Fitting a nanobody to filamentous hemagglutinin

Let's begin with a tyrosine. It sits on a helix of our target, filamentous hemagglutinin from Gammaproteobacteria, and offers both a ring to lean on and a hydroxyl to bond with. Nearby runs a glycine-rich loop. Our binder is a nanobody, numbered sequentially along its chain. Every structure and effect on binding here is a computer's forecast, and may be mistaken.

The target sequence, possibly one domain of the protein: MSASAAEHVQEGQVWHYQTRAGEESSQLYIVQIDRHEKLGPIYHIALDGLKLRNPNIEGGLQTDLPHLPIGEAALQSSVTQLISSGAPMPDVSEGYGHWKAAFDAGEGGIFTIPVGQAVGYIEEIVNQ

The starting nanobody: EVQLVESGGGLVQAGGSLRLSCVASGITSNLYFVAWYRQPPGNERDWVATIFDGLPYYADSVKGRFTVSRDNAKNTLYLQMNSLEPEDTATYYCWDGLHNIWGQGTLVTVSS

A model of the two together, with the target as the first chain:
């Protein structure tokens, strides 16, 4: 078995990934990895370089997604090439804290679909 | 793996009410990002209502008449439909956005 990109995923890494059309410059940051007994690794990632339409922000265009919780298989299907290690990480603490509270209450979850698809669904929600 | 099973569809008179249920099963289905869609006969699937991060969202056509809710202890998503109109006739589907999983659908027929 040849090593896949996701076998080497570590906190502090920045990756290229399979983006939505028009967002090819977007980069994926591995900010934090939690270990869960049932779900396995939970990757808390951030994205920059987006063109996410969001009427709730100034200018209507969101260029970053500061926190997205995703499972290992979905991350593996998304990442393509390691850009760097040990990079300064975006601050995800607000989004992570909100997610963690819901998750611990049994009301949260993690994405198991590719990152680009998740971004698309999030865009749909913020325009609802 | 996550599975969704809808129930509660049937024939109802205009002006009536109906409650749909969607029971989720699987390791990670906590109803965090879930929605109802409907497909009227011969038409595309339309969004109806969503729960995302505990907050409900509704299509304009159903606001004030439909209520989406969840019971995490039963792992069940509900759609309470009041003041039903013939235009609400459709197959209603439950969807989980974390996993992109659809239920089989439950048919609602509203007669005039």
């Amino acid at each position: 078995m040849s090593a896949s990109a996701a076998e080497h995923v570590q906190e502090g890494q920045v990756w290229h990934y399979q983006t939505r059309a028009g967002e090819e410059s977007s980069q994926l940051y591995i900010v934090q990895i939690d270990r869960h007994e049932k779900l396995g690794p939970i990757y808390h990632i951030a994205l920059d370089g987006l063109k996410l339409r969001n009427p709730n922000i100034e200018g209507g265009l969101q260029t970053d997604l500061p926190h997205l919780p995703i499972g290992e298989a979905a991350l593996q299907s998304s990442v393509t090439q390691l850009i760097s290690s040990g990079a300064p990480m975006p601050d995800v603490s607000e989004g992570y804290g909100h997610w963690k509270a819901a998750f611990d209450a049994g009301e949260g979850g993690i994405f198991t679909i590719p990152v680009g698809q998740a971004v698309g669904y999030i865009e749909e929600i913020v325009n609802q | 793996e996550v599975q969704l099973v809808e129930s509660g569809g049937g024939l109802v008179q205009a002006g009536g009410s109906l409650r749909l249920s969607c029971v989720a099963s699987g390791i990670t289905s906590n109803l965090y990002f879930v929605a109802w869609y409907r497909q009227p006969p011969g038409n595309e699937r339309d969004w109806v209502a969503t729960i995302f991060d505990g907050l409900p969202y509704y299509a304009d056509s159903v606001k004030g008449r439909f209520t989406v809710s969840r019971d995490n202890a039963k792992n069940t998503l509900y759609l309470q439909m009041n003041s039903l109109e013939p235009e609400d006739t459709a197959t209603y589907y439950c969807w989980d956005g974390l996993h992109n999983i659809w239920g089989q659908g439950t048919l609602v027929t509203v007669s005039s």

That tyrosine is the target's Y121. Each swap is made in the binder, and judged against the current lead, the best design so far.

Our first trial is N100→D in CDR3, where the asparagine rests against target Y121 and hydrogen-bonds to it. The swap is predicted to be beneficial, and we keep it. Aspartate bonds to both Y121 and Q117 of the target, probably because its carboxylate can accept a hydrogen bond on each oxygen.

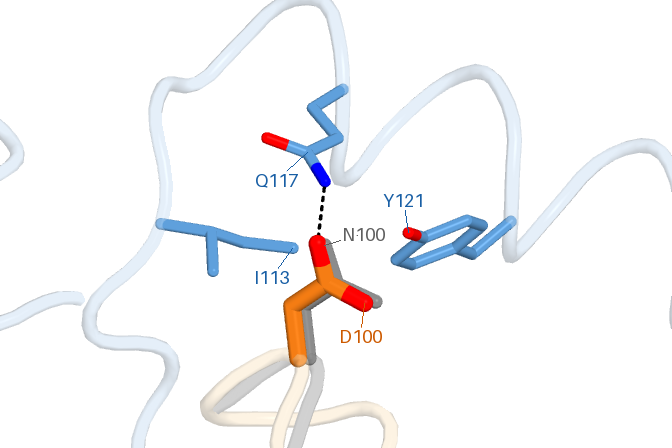
N100→D near target I113, Q117 and Y121, with the old side chain gray, the new one orange and the target's residues blue. Here and below, any dashes link polar atoms that lie close in one sampled model; the text counts only contacts that most of the models share.

Trial two is Y57→T in CDR2. This tyrosine lies against the target's I125 and Q128. Predicted affinity rises, so T57 joins D100 in the current lead. Threonine only grazes Q128, but the binder's T50 now hydrogen-bonds to that glutamine. Removing the ring may give Q128 room to reach a polar partner.

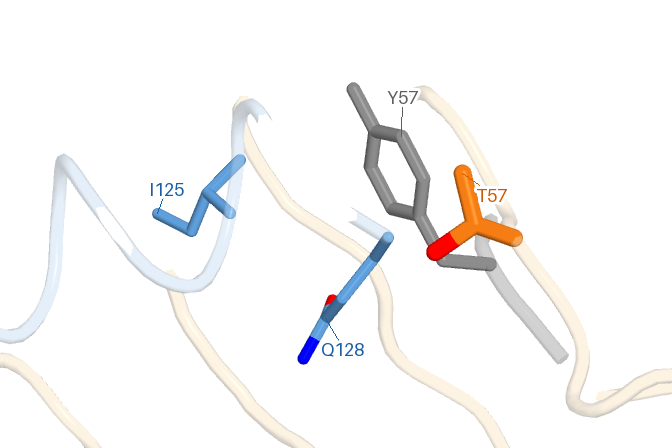
Y57→T beside target I125 and Q128.

In trial three we move to CDR1 for Y32→F, at a ring that leans on target G108. The change is predicted to be neutral, and Y32 stays. Phenylalanine makes the same contact, so the hydroxyl seems to add little.

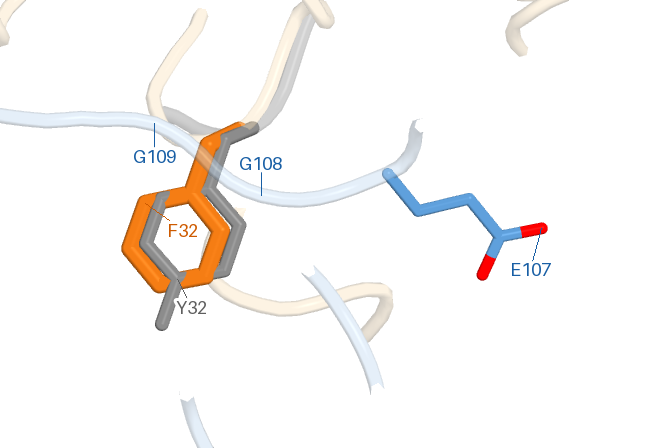
Y32→F beside target E107, G108 and G109.

Trial four, D100→S, replaces the aspartate that bonds to target Q117 and Y121. Predicted affinity falls sharply, and we hold on to D100. The variant has no reliable modelled position on the target, so we cannot read its contacts. Serine may simply be too short to reach the partners of asparagine or aspartate.

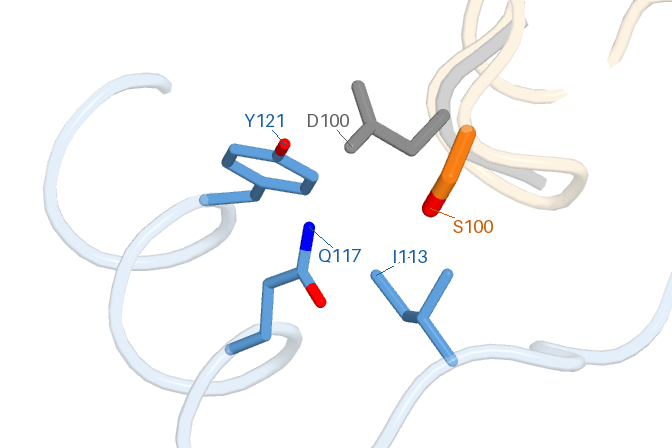
D100→S laid onto the earlier design's pose, near target I113, Q117 and Y121.

For trial five, take T28→N in CDR1. The threonine touches target L39 in the starting design, but has no consistent partner in the current lead. This swap is predicted to be beneficial, and N28 goes forward with T57 and D100. Asparagine settles against L39 and hydrogen-bonds to the backbone of target I110. That bond likely helps fasten CDR1 to the target's loop.

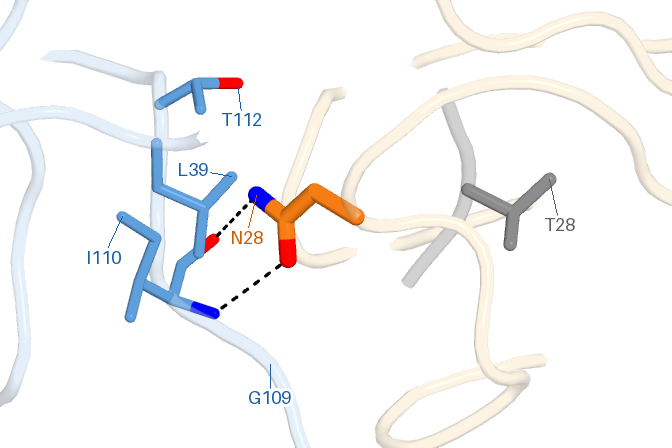
T28→N among target L39, G109, I110 and T112.

Trial six is G97→V in CDR3, where glycine just brushes the target's F111, I113 and Y121. The result is predicted to be strongly deleterious, so glycine remains. Valine meets Y121, but the whole nanobody shifts. Binder T50 gains contact with target I125 and loses its bond to Q128, while binder I27 and N30 leave target L39 and G106, respectively. Perhaps there is no room for a branched side chain, or the loop needs a bend that glycine allows.

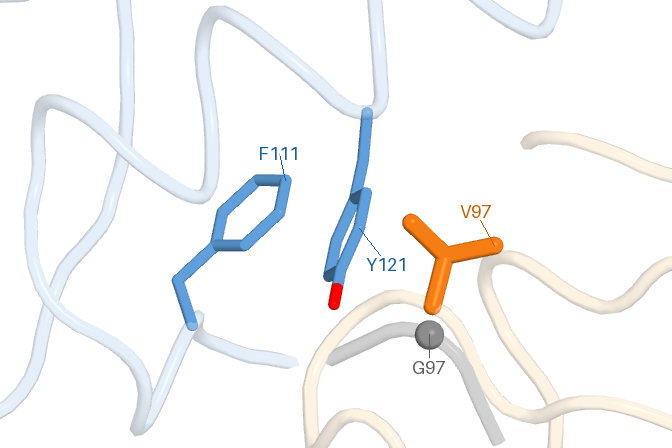
G97→V next to target F111 and Y121.

Now trial seven, F33→K in CDR1. The phenylalanine nestles against the target's F111, Y121 and I125. We see a steep fall in predicted affinity, and retain F33. No dependable arrangement of the complex emerges. The likely trouble is the cost of burying a charge in a greasy patch.

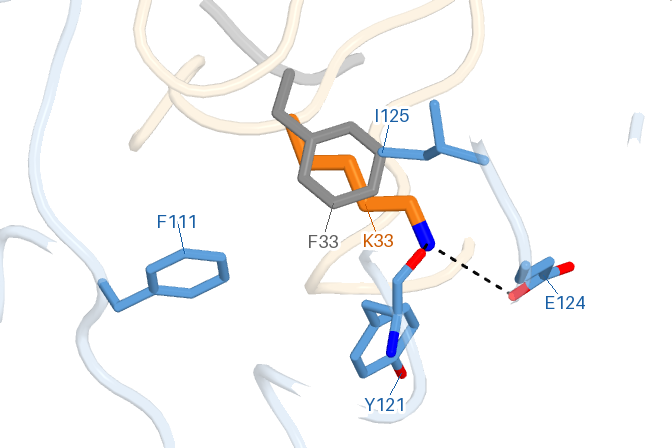
F33→K near target F111, Y121, E124 and I125.

Trial eight is T57→S. In the current lead, this CDR2 threonine now touches target Q128 and hydrogen-bonds to it. Predicted affinity holds about level, leaving T57 in place. Serine preserves both interactions, which suggests that threonine's methyl is dispensable.

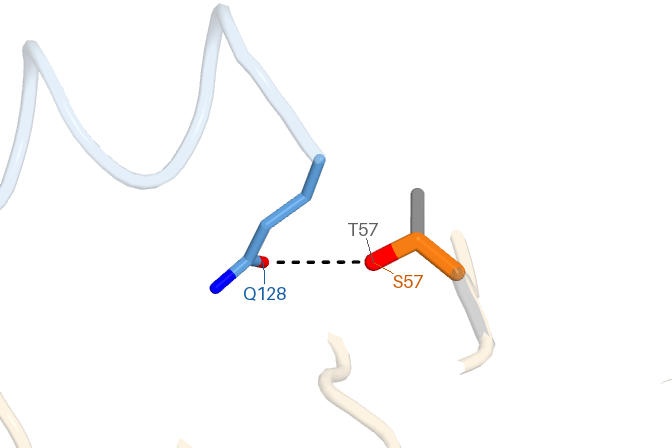
T57→S beside target Q128.

With trial nine, N28→V, we exchange the asparagine that touches target L39 and bonds to the I110 backbone. The swap is predicted to be deleterious, and is set aside. Valine lies against target K38 and L39, but its side chain cannot hydrogen-bond. Elsewhere, binder I27 leaves L39, binder T57 no longer rests on target Q128, and framework R70 loses its salt bridge to target E107. Greasy contact seems a poor substitute for the backbone bond.

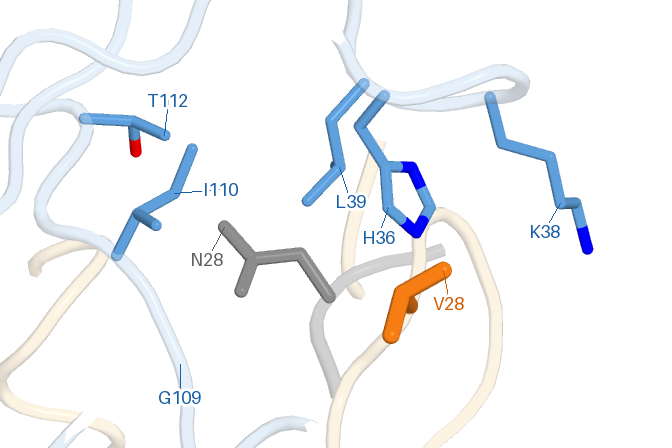
N28→V among target H36, K38, L39, G109, I110 and T112.

Trial ten, F33→L, returns to the ring on target F111, Y121 and I125. Here the effect is predicted to be neutral, and the current lead stands. Leucine gives up Y121 but still reaches F111 and I125. Apparently a sizeable hydrophobic side chain can serve without being aromatic.

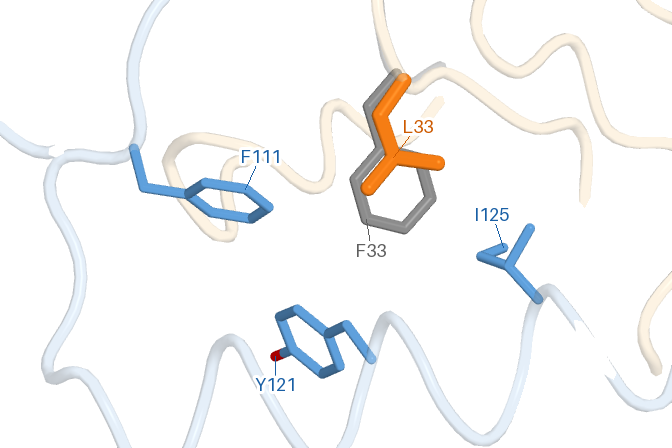
F33→L facing target F111, Y121 and I125.

Trial eleven is F33→D, at the same ring with the same neighbors. Predicted affinity falls a long way, so F33 stays. Aspartate keeps only Y121. Binder Y32 gains contact with target E107 and binder Y37 bonds to target E124, but binder I27 loses target L39, and binder N30 loses target G106 and E107. Taken with lysine and leucine, this suggests that the patch wants hydrophobic cover and resists either charge.

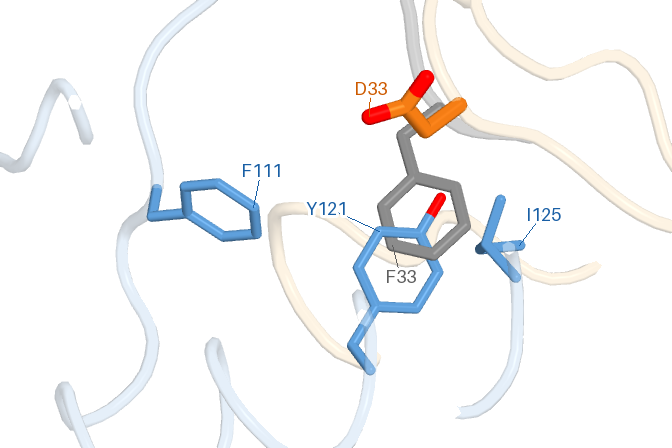
F33→D facing target F111, Y121 and I125.

In trial twelve, F52→Y, we alter a CDR2 ring that sits on target I125. Predicted affinity is essentially unchanged, and we continue with F52. Tyrosine sits on I125 too, and its hydroxyl finds no evident partner, which may be why it makes so little difference.

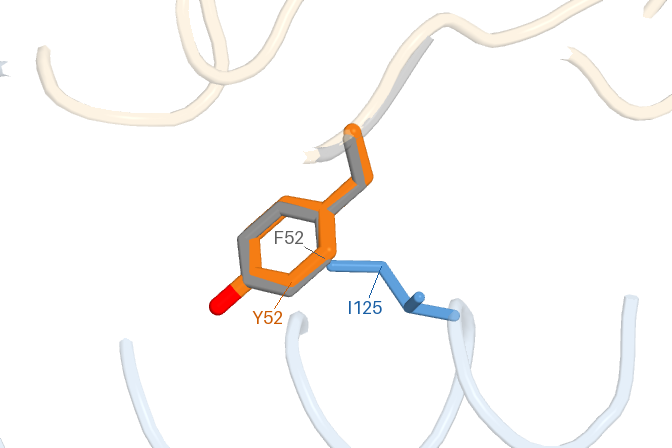
F52→Y beside target I125.

Next door, trial thirteen is D53→S. The aspartate bonds to the target's H98 in the starting design, but by now only skims target A102. The swap is predicted to be deleterious, and D53 is retained. Serine finds no lasting contact, and binder N30 slips off target G106. Such sparse contacts do not really explain the loss.

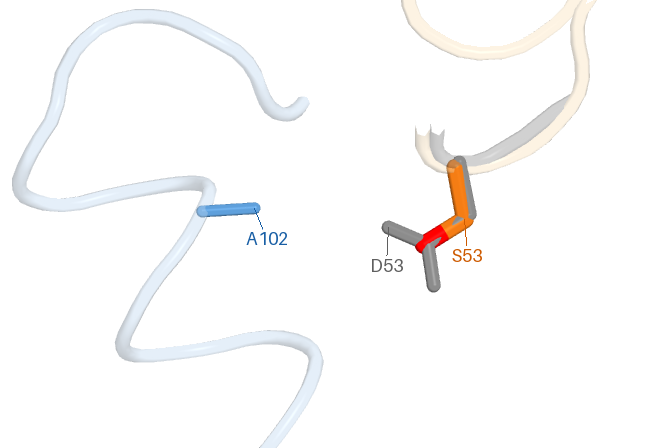
D53→S near target A102.

Trial fourteen revisits Y32→F, now with N28 in the current lead and the tyrosine still on target G108. Once again it is predicted to be neutral, and Y32 stays. Phenylalanine keeps the contact, presumably because either ring lies comfortably against glycine.

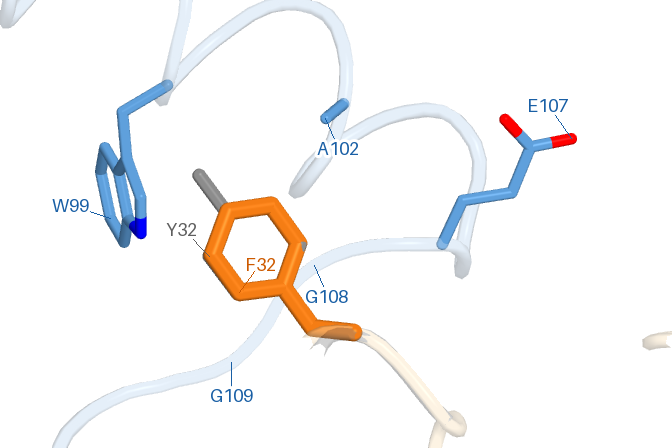
Y32→F near target W99, A102, E107, G108 and G109.

Trial fifteen, N28→Q, lengthens the amide side chain that touches target L39 and bonds to the I110 backbone. Predicted affinity falls, so we stay with N28. Glutamine keeps L39 but misses the bond. Binder N30 also loses target G106 and E107, and binder T57 loses its bond to target Q128. Of threonine, valine, glutamine and asparagine, only asparagine makes the backbone bond, so it probably takes both the amide and a particular reach.

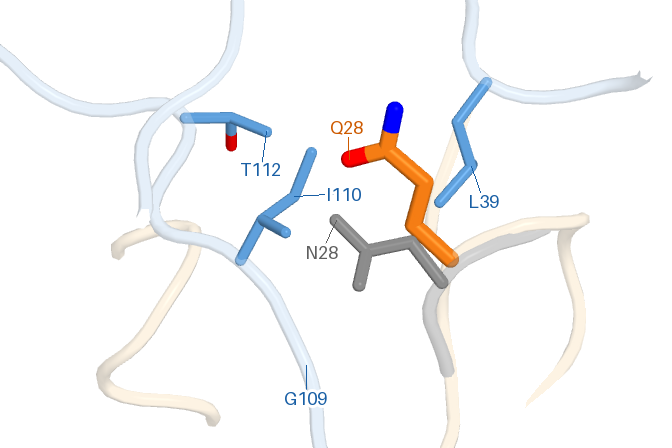
N28→Q among target L39, G109, I110 and T112.

Trial sixteen is N30→Y in CDR1. This asparagine touches target G106 and E107 and hydrogen-bonds to the G108 backbone. The change is predicted to be deleterious, and we leave it behind. Tyrosine lies against G106 and G108 without that bond or the E107 contact, and binder T57 no longer rests on target Q128. A compact amide seems to suit this exposed backbone better than a bulky ring.

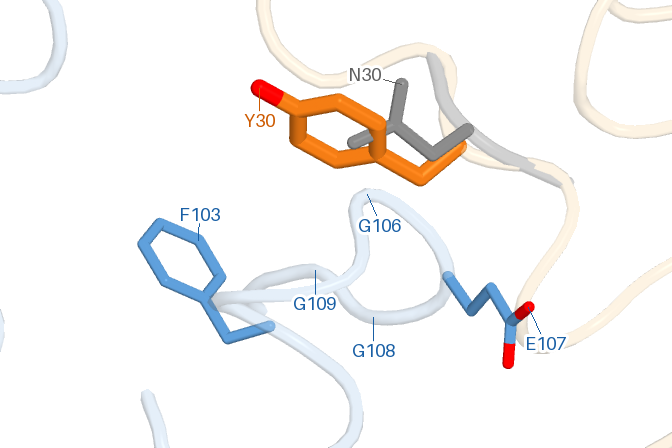
N30→Y near target F103, G106, E107, G108 and G109.

That leaves the design from trial five as the best overall, carrying T28→N, Y57→T and N100→D. Its predicted affinity is far above that of the start, and its interface is modelled with confidence.

The final nanobody: EVQLVESGGGLVQAGGSLRLSCVASGINSNLYFVAWYRQPPGNERDWVATIFDGLPTYADSVKGRFTVSRDNAKNTLYLQMNSLEPEDTATYYCWDGLHDIWGQGTLVTVSS

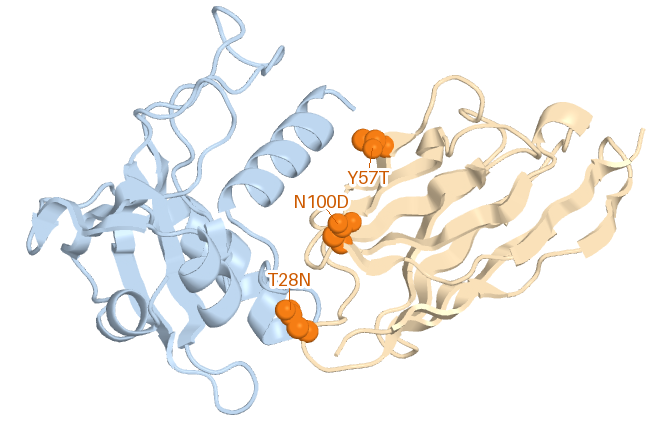
The whole final complex, with the target pale blue, the binder pale orange and the side chains that differ from the start as orange spheres.

So what does this target want from a binder? Along its glycine-rich loop, the predictions favor short amides that bond to backbone: binder N28 for target I110, and binder N30 for target G108. Either tyrosine or phenylalanine serves at binder position 32. On the patch formed by target F111, Y121 and I125, they favor phenylalanine or leucine at binder position 33, with an aromatic ring at 52 also resting on I125.

Among the polar contacts, they favor aspartate at binder position 100, bridging target Q117 and Y121, and threonine or serine at 57, facing target Q128. The binder's W95 on target Y121, L98 along target G109 to T112, and H99 on target T112 also carry the modelled interface, though no trial changes them.

Finally, the predictions argue most strongly against a charge at binder position 33, valine in place of G97, and serine in place of D100. They also discourage giving up the backbone bonds of N28 and N30, or trimming D53 to serine.